Side-chain substitutions in a nanobody against a Paenibacillus HPt domain-containing protein

The target was an HPt domain-containing protein from Paenibacillus: MSMSQADKEKRMKEIVAKTKRLFLQDADRRAAELNERIASWRSRLPGHDAETANGLGDGLYRFAHTLKGVALTVGCDRLHRLSEAADSYSIQHLDAWTEDSLLQMISYIEELFTGLRGELQAEGLI

The starting nanobody, numbered sequentially along its chain, was: QVQLQESGGGLVQAGGSLRLSCAASGTILSDGYTGWYRQAPGKQREWVAGILPDGRTNYADFVKGRFTISRDNAKNTVFLQMNSLKPEDTAVYYCNRRDFSEDPASDPWGKGTQVTVSS

All structures and binding outcomes here are predictions from modeled complexes, not measurements.

The first variant combined Asn58→Phe in CDR2, where asparagine packed on target Leu72, with Ala105→Ser in CDR3, which had no steady contact. The pair was predicted to reduce affinity. No reliable pose emerged to separate their effects, and the starting design remained the template.

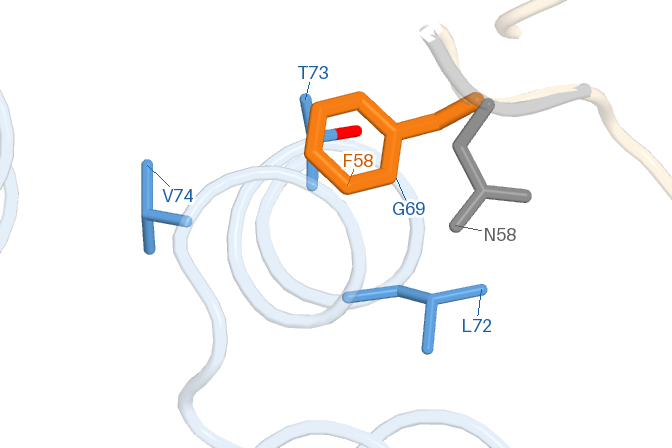
Asn58→Phe overlaid on the template's pose near target Leu72 and Thr73, with the old side chain gray, the new one orange and target residues blue. Only one of the repeated predictions is pictured each time, with dashes for its possible hydrogen bonds; the text counts only contacts that most of the models share.

Pro53→Ile replaced a CDR2 residue resting on target Ile15, while Glu102→Gly removed a CDR3 side chain that grazed target Asp26 and Arg29. Carrying both, the binder was expected to attach less firmly. Its placement was uncertain, but both substitutions could have loosened their loops.

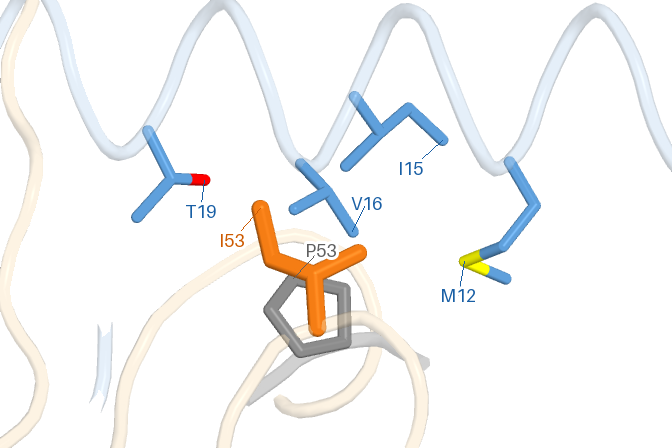
Pro53→Ile overlaid on the template's pose near target Met12, Ile15, Val16 and Thr19.

Asn58→Arg, beside target Leu72, came with Thr57→Ile, Ala105→Ser and Ser106→Gly, all three at positions without steady contacts. Relative to the template, the set weakened the predicted association. The model settled on no clear arrangement, leaving the cause open.

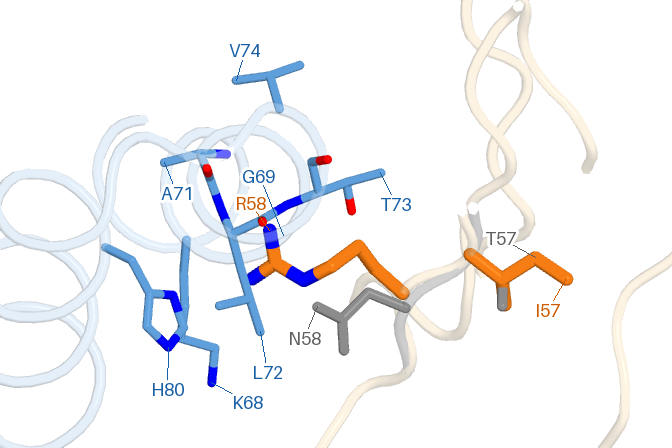
Asn58→Arg and Thr57→Ile overlaid on the template's pose near target Gly69, Leu72 and Thr73.

Next came Leu52→Glu, Asp54→Asn and Arg56→Pro in CDR2, with Phe100→Trp in CDR3. On the target, the leucine had packed on Thr73 and Val74, the aspartate on Met12 and Val16, and the phenylalanine on Leu22, Phe23 and Asp26, while the arginine brushed Val16 and Thr73. In the model, this combination appeared to impair binding. No dependable pose resulted; a charge placed against target Val74 was one of several possible costs.

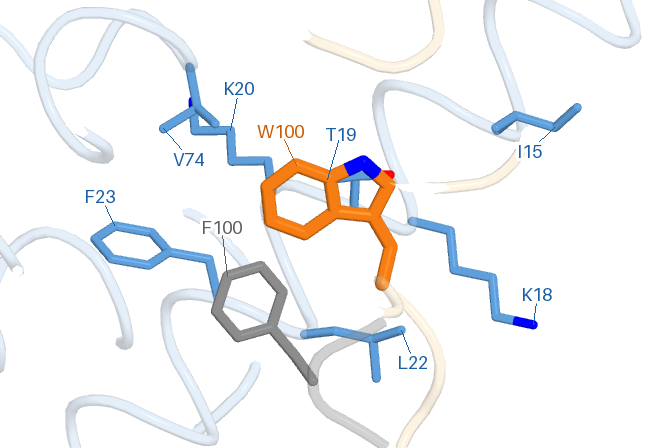
Phe100→Trp overlaid on the template's pose near target Thr19, Leu22 and Phe23.

Phe100→Arg alone exchanged the ring lying on target Leu22, Phe23 and Asp26 for a positive side chain. It was predicted to lower affinity. The complex could not be modeled with confidence, but the result suggested that nonpolar packing mattered more here than a possible pairing with target Asp26.

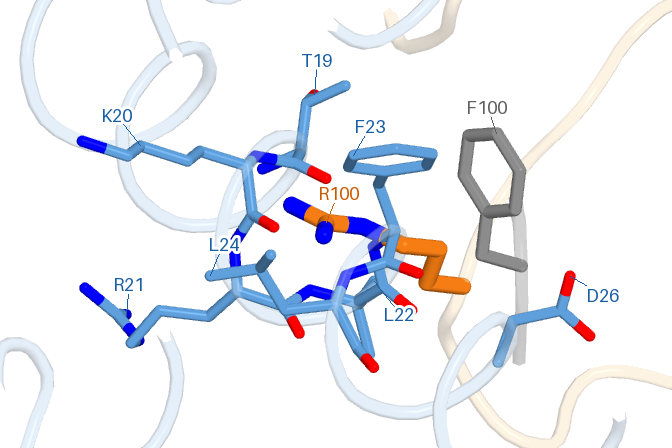
Phe100→Arg overlaid on the template's pose near target Leu22, Phe23 and Asp26.

Pro53→Tyr, Asp54→Ile, Asn58→Lys and Phe100→Met together altered the contacts with target Ile15, Met12 and Val16, Leu72, and the Phe23 patch, respectively. With these, the binder was expected to hold less firmly. Its position was unresolved, and no single substitution could be blamed.

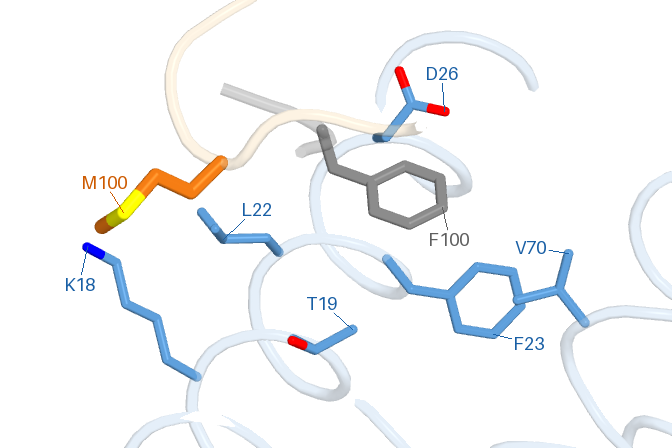
Phe100→Met overlaid on the template's pose near target Leu22, Phe23 and Asp26.

Gly32→Lys, at a CDR1 position skimming target Thr19, accompanied Leu52→Gln, Pro53→Gln and Asp54→Arg, where the old residues covered target Thr73, Val74, Ile15, Met12 and Val16. The group weakened the computed association. It gave no trustworthy pose, though long polar side chains plausibly suited this largely nonpolar surface poorly.

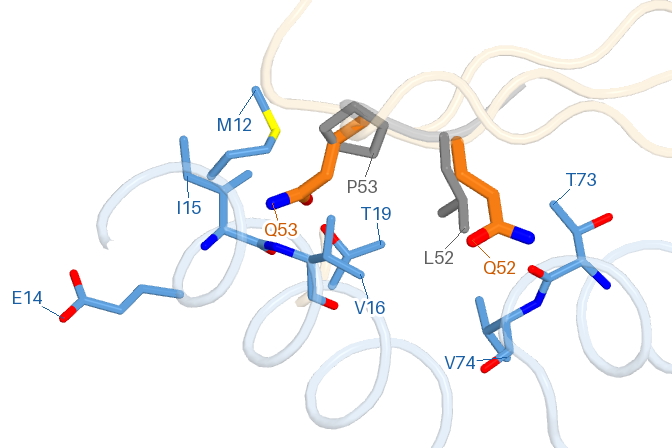
Leu52→Gln and Pro53→Gln overlaid on the template's pose near target Ile15, Thr73 and Val74.

Leu52→Met changed only the side chain packed on target Thr73 and Val74. It appeared to enhance binding in the model. Methionine kept both contacts and added target Val16 and Thr19, probably because its longer, unbranched chain could reach across to that helix while staying nonpolar. This variant became the template.

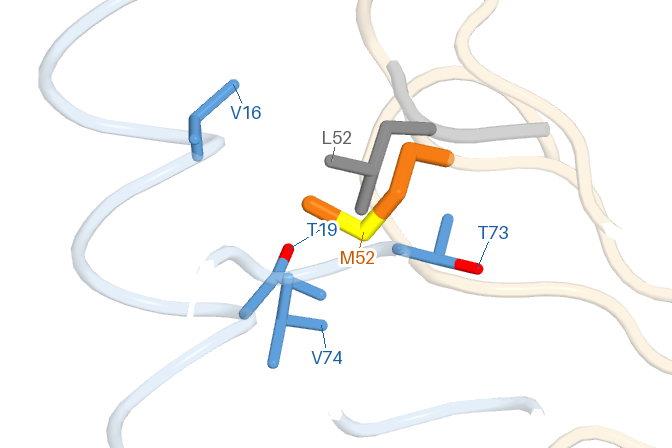
Leu52→Met with target Val16, Thr19, Thr73 and Val74.

Pro53→Leu then replaced the ring resting on target Ile15. Incorporating it was predicted to reduce affinity sharply, and no credible pose remained. Since leucine is also nonpolar, proline's compact shape or its restraint of the CDR2 backbone was probably what counted, consistent with the earlier variants at this position.

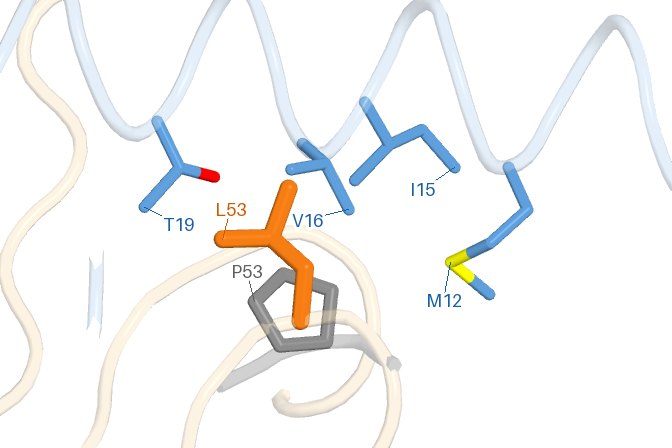
Pro53→Leu overlaid on the template's pose near target Met12, Ile15, Val16 and Thr19.

Another variant joined Ser30→Asp, Arg56→Asn, Asn58→Arg and Pro104→Tyr. In the template, Arg56 packed on target Thr73 and hydrogen-bonded to its backbone. The others made only glancing contacts: Ser30 with target Ile15, Asn58 with target Gly69, Leu72 and Thr73, and Pro104 with target Arg29. Carrying all four, the binder was expected to attach more firmly.

The pose shifted. Binder Arg58 packed on target Leu72 and Thr73, the other three new residues made no steady contact, and binder Phe100 gained target Ala27, Thr66 and Leu67. Better seating of that ring may explain the gain, but no one substitution could be credited, and Arg58 had also appeared in a variant predicted to be weaker. All four entered the template.

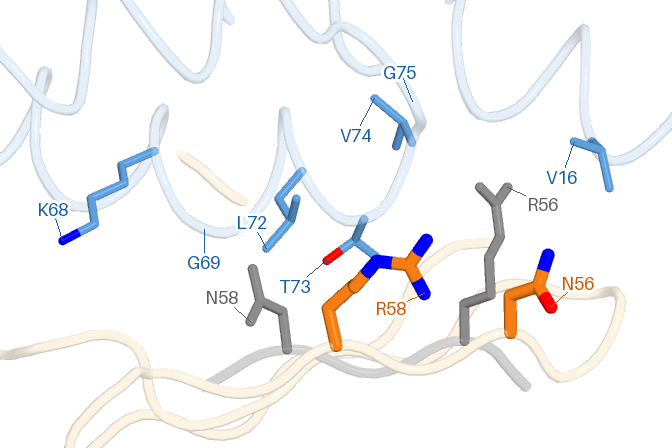
Asn58→Arg and Arg56→Asn with target Gly69, Leu72, Thr73 and Val74.

Tyr33→Lys replaced a CDR1 ring packed on target Val70 and Thr73, and Gly50→Lys added a side chain where CDR2 just touched that threonine. Relative to the template, they greatly weakened the predicted association. No clear pose was found; lost aromatic packing, crowding or buried charge could each have contributed.

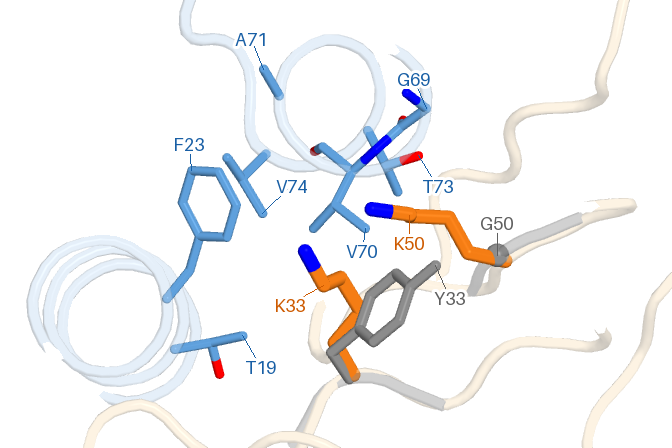
Tyr33→Lys and Gly50→Lys overlaid on the template's pose near target Val70, Thr73 and Val74.

Asp31→Glu lengthened a CDR1 side chain that brushed target Ile15 and Thr19, while Asp99→Gly removed one in CDR3 that grazed target Thr66. The pair appeared to enhance modeled binding. Binder Glu31 formed a salt bridge with target Arg11 and packed on Ile15, and binder Gly99 made a backbone hydrogen bond to target Thr66. Extra reach at one site and a closer approach at the other were likely reasons, though neither was tested alone. Both were carried forward.

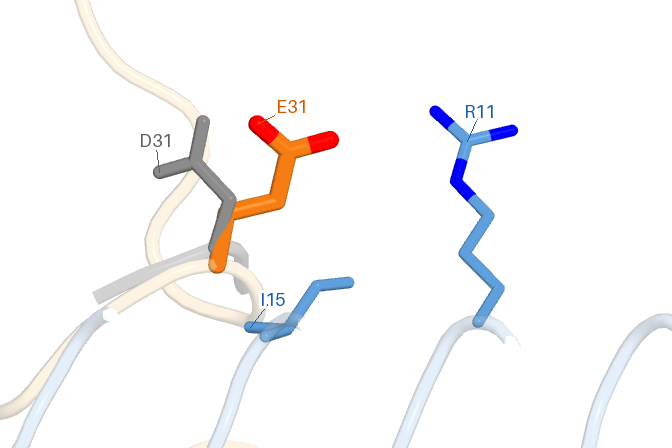
Asp31→Glu with target Arg11 and Ile15.

Met52→Tyr put an aromatic ring where methionine lay on target Thr19, Thr73 and Val74. It was predicted to cut affinity steeply. The model gave no reliable placement, and the rigid ring may have been too bulky for a space that accepted leucine and methionine.

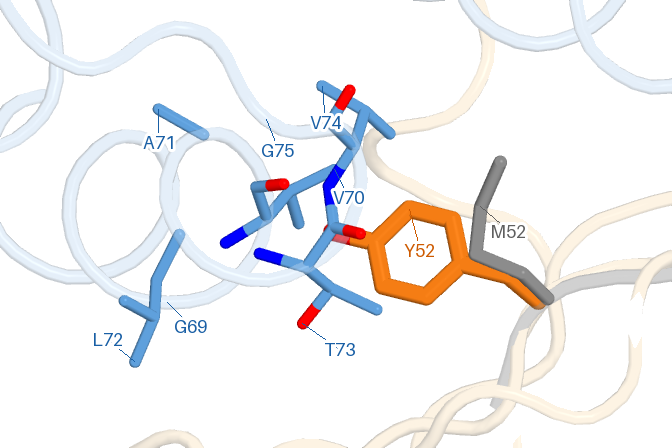
Met52→Tyr overlaid on the template's pose near target Val70, Thr73 and Val74.

Met52→Tyr was also combined with Gly32→Tyr, Tyr33→Ser and Arg58→Leu. Beyond the methionine's contacts, the old residues had respectively skimmed target Thr19, packed on Val70 and Thr73, and packed on Leu72 and Thr73. This binder was expected to attach far less firmly. It adopted a different pose, with Ser33 on target Glu111, Tyr52 on target Tyr108 and Glu111, Leu58 on target Arg81 and Leu82, and Tyr32 without a steady partner. The move suggested that the original site no longer fitted.

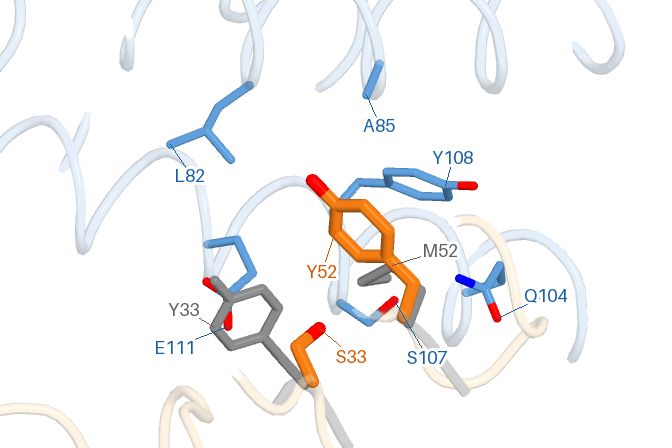
Met52→Tyr and Tyr33→Ser near target Tyr108 and Glu111, with the old binder overlaid on the new pose.

Met52→Leu, Gly99→Asp and Tyr104→Pro restored starting residues, alongside Arg58→Phe. On the target, methionine had covered Thr19, Thr73 and Val74, glycine had hydrogen-bonded to Thr66, tyrosine had brushed Arg30, and arginine had lain on Leu72 and Thr73. The set markedly weakened the computed association. No firm pose emerged, but giving up methionine's reach may have contributed.

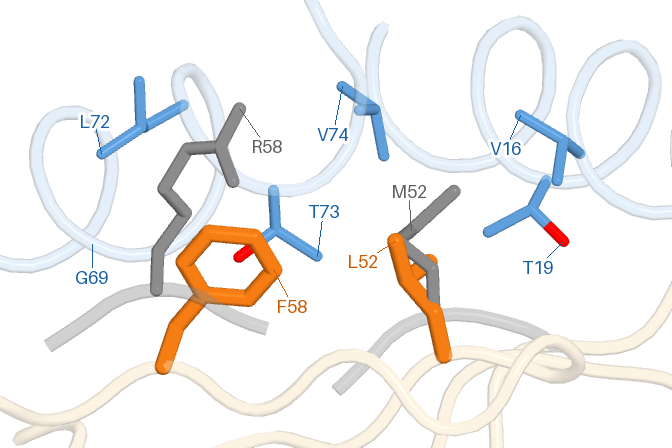
Met52→Leu and Arg58→Phe with target Thr19, Leu72, Thr73 and Val74.

Met52→Leu, Arg58→Phe and Tyr104→Pro were also tried with Asn56→Arg, at a position lightly touching target Thr73, while Gly99 stayed in place. This appeared to impair modeled binding severely, again without a dependable pose. Keeping Gly99 was therefore not enough, although the responsible substitution was not isolated.

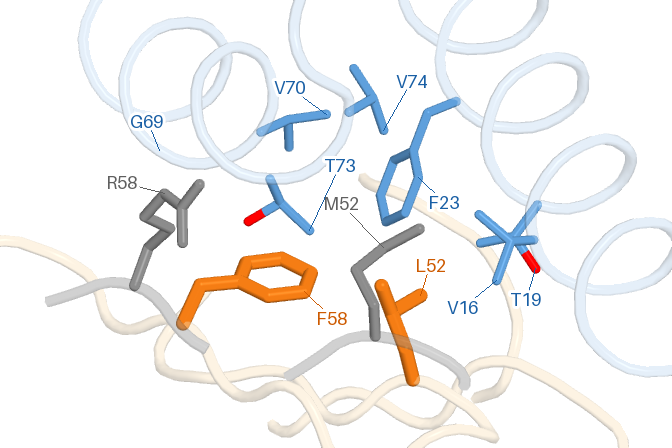
Met52→Leu and Arg58→Phe with target Val16, Thr19, Thr73 and Val74.

The best design carried Ser30→Asp, Asp31→Glu, Leu52→Met, Arg56→Asn, Asn58→Arg, Asp99→Gly and Pro104→Tyr, and was predicted to bind far better than the start, with a confidently modeled interface: QVQLQESGGGLVQAGGSLRLSCAASGTILDEGYTGWYRQAPGKQREWVAGIMPDGNTRYADFVKGRFTISRDNAKNTVFLQMNSLKPEDTAVYYCNRRGFSEDYASDPWGKGTQVTVSS

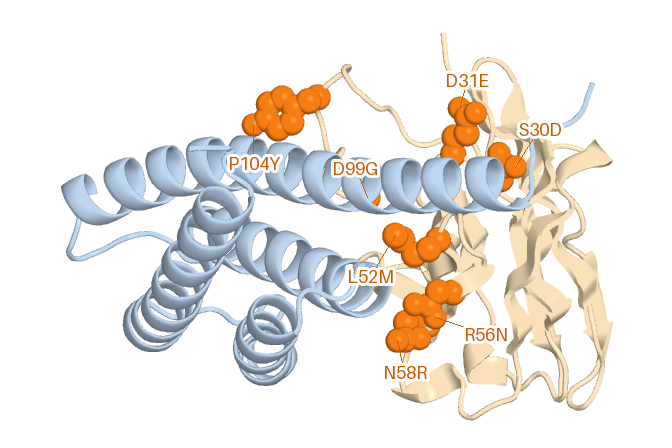
The final complex, with the target pale blue, the binder pale orange and side chains that differ from the start as orange spheres.

The predictions favored close, mostly nonpolar packing on this target's helices. Single substitutions supported a flexible methionine at binder position 52, spanning target Thr19, Thr73 and Val74; proline at 53, against target Ile15 and Thr19; and phenylalanine at 100, among target Phe23, Ala27, Phe63 and Leu67. Grouped substitutions gave weaker support for an aromatic Tyr33 on target Val70, a long acidic Glu31 reaching target Arg11, Arg58 along target Leu72 and Thr73, and a minimal Gly99 bonding to target Thr66.

Several unchanged binder residues completed the modeled interface: Gln44 hydrogen-bonded to target Asp58 and Arg62, Glu46 and Trp47 met target His65, Asp54 packed on target Met12 and Val16, and Arg98 paired with target Asp26. Like charges remained close between binder Asp61 and target Glu84, and between binder Arg98 and target Arg29, but relieving them was untested. The predictions argued against a bulky ring at binder position 52, replacing Pro53, and a positive charge at 100 and, less certainly, against charged side chains at 33, 50 and 52 or phenylalanine at 58.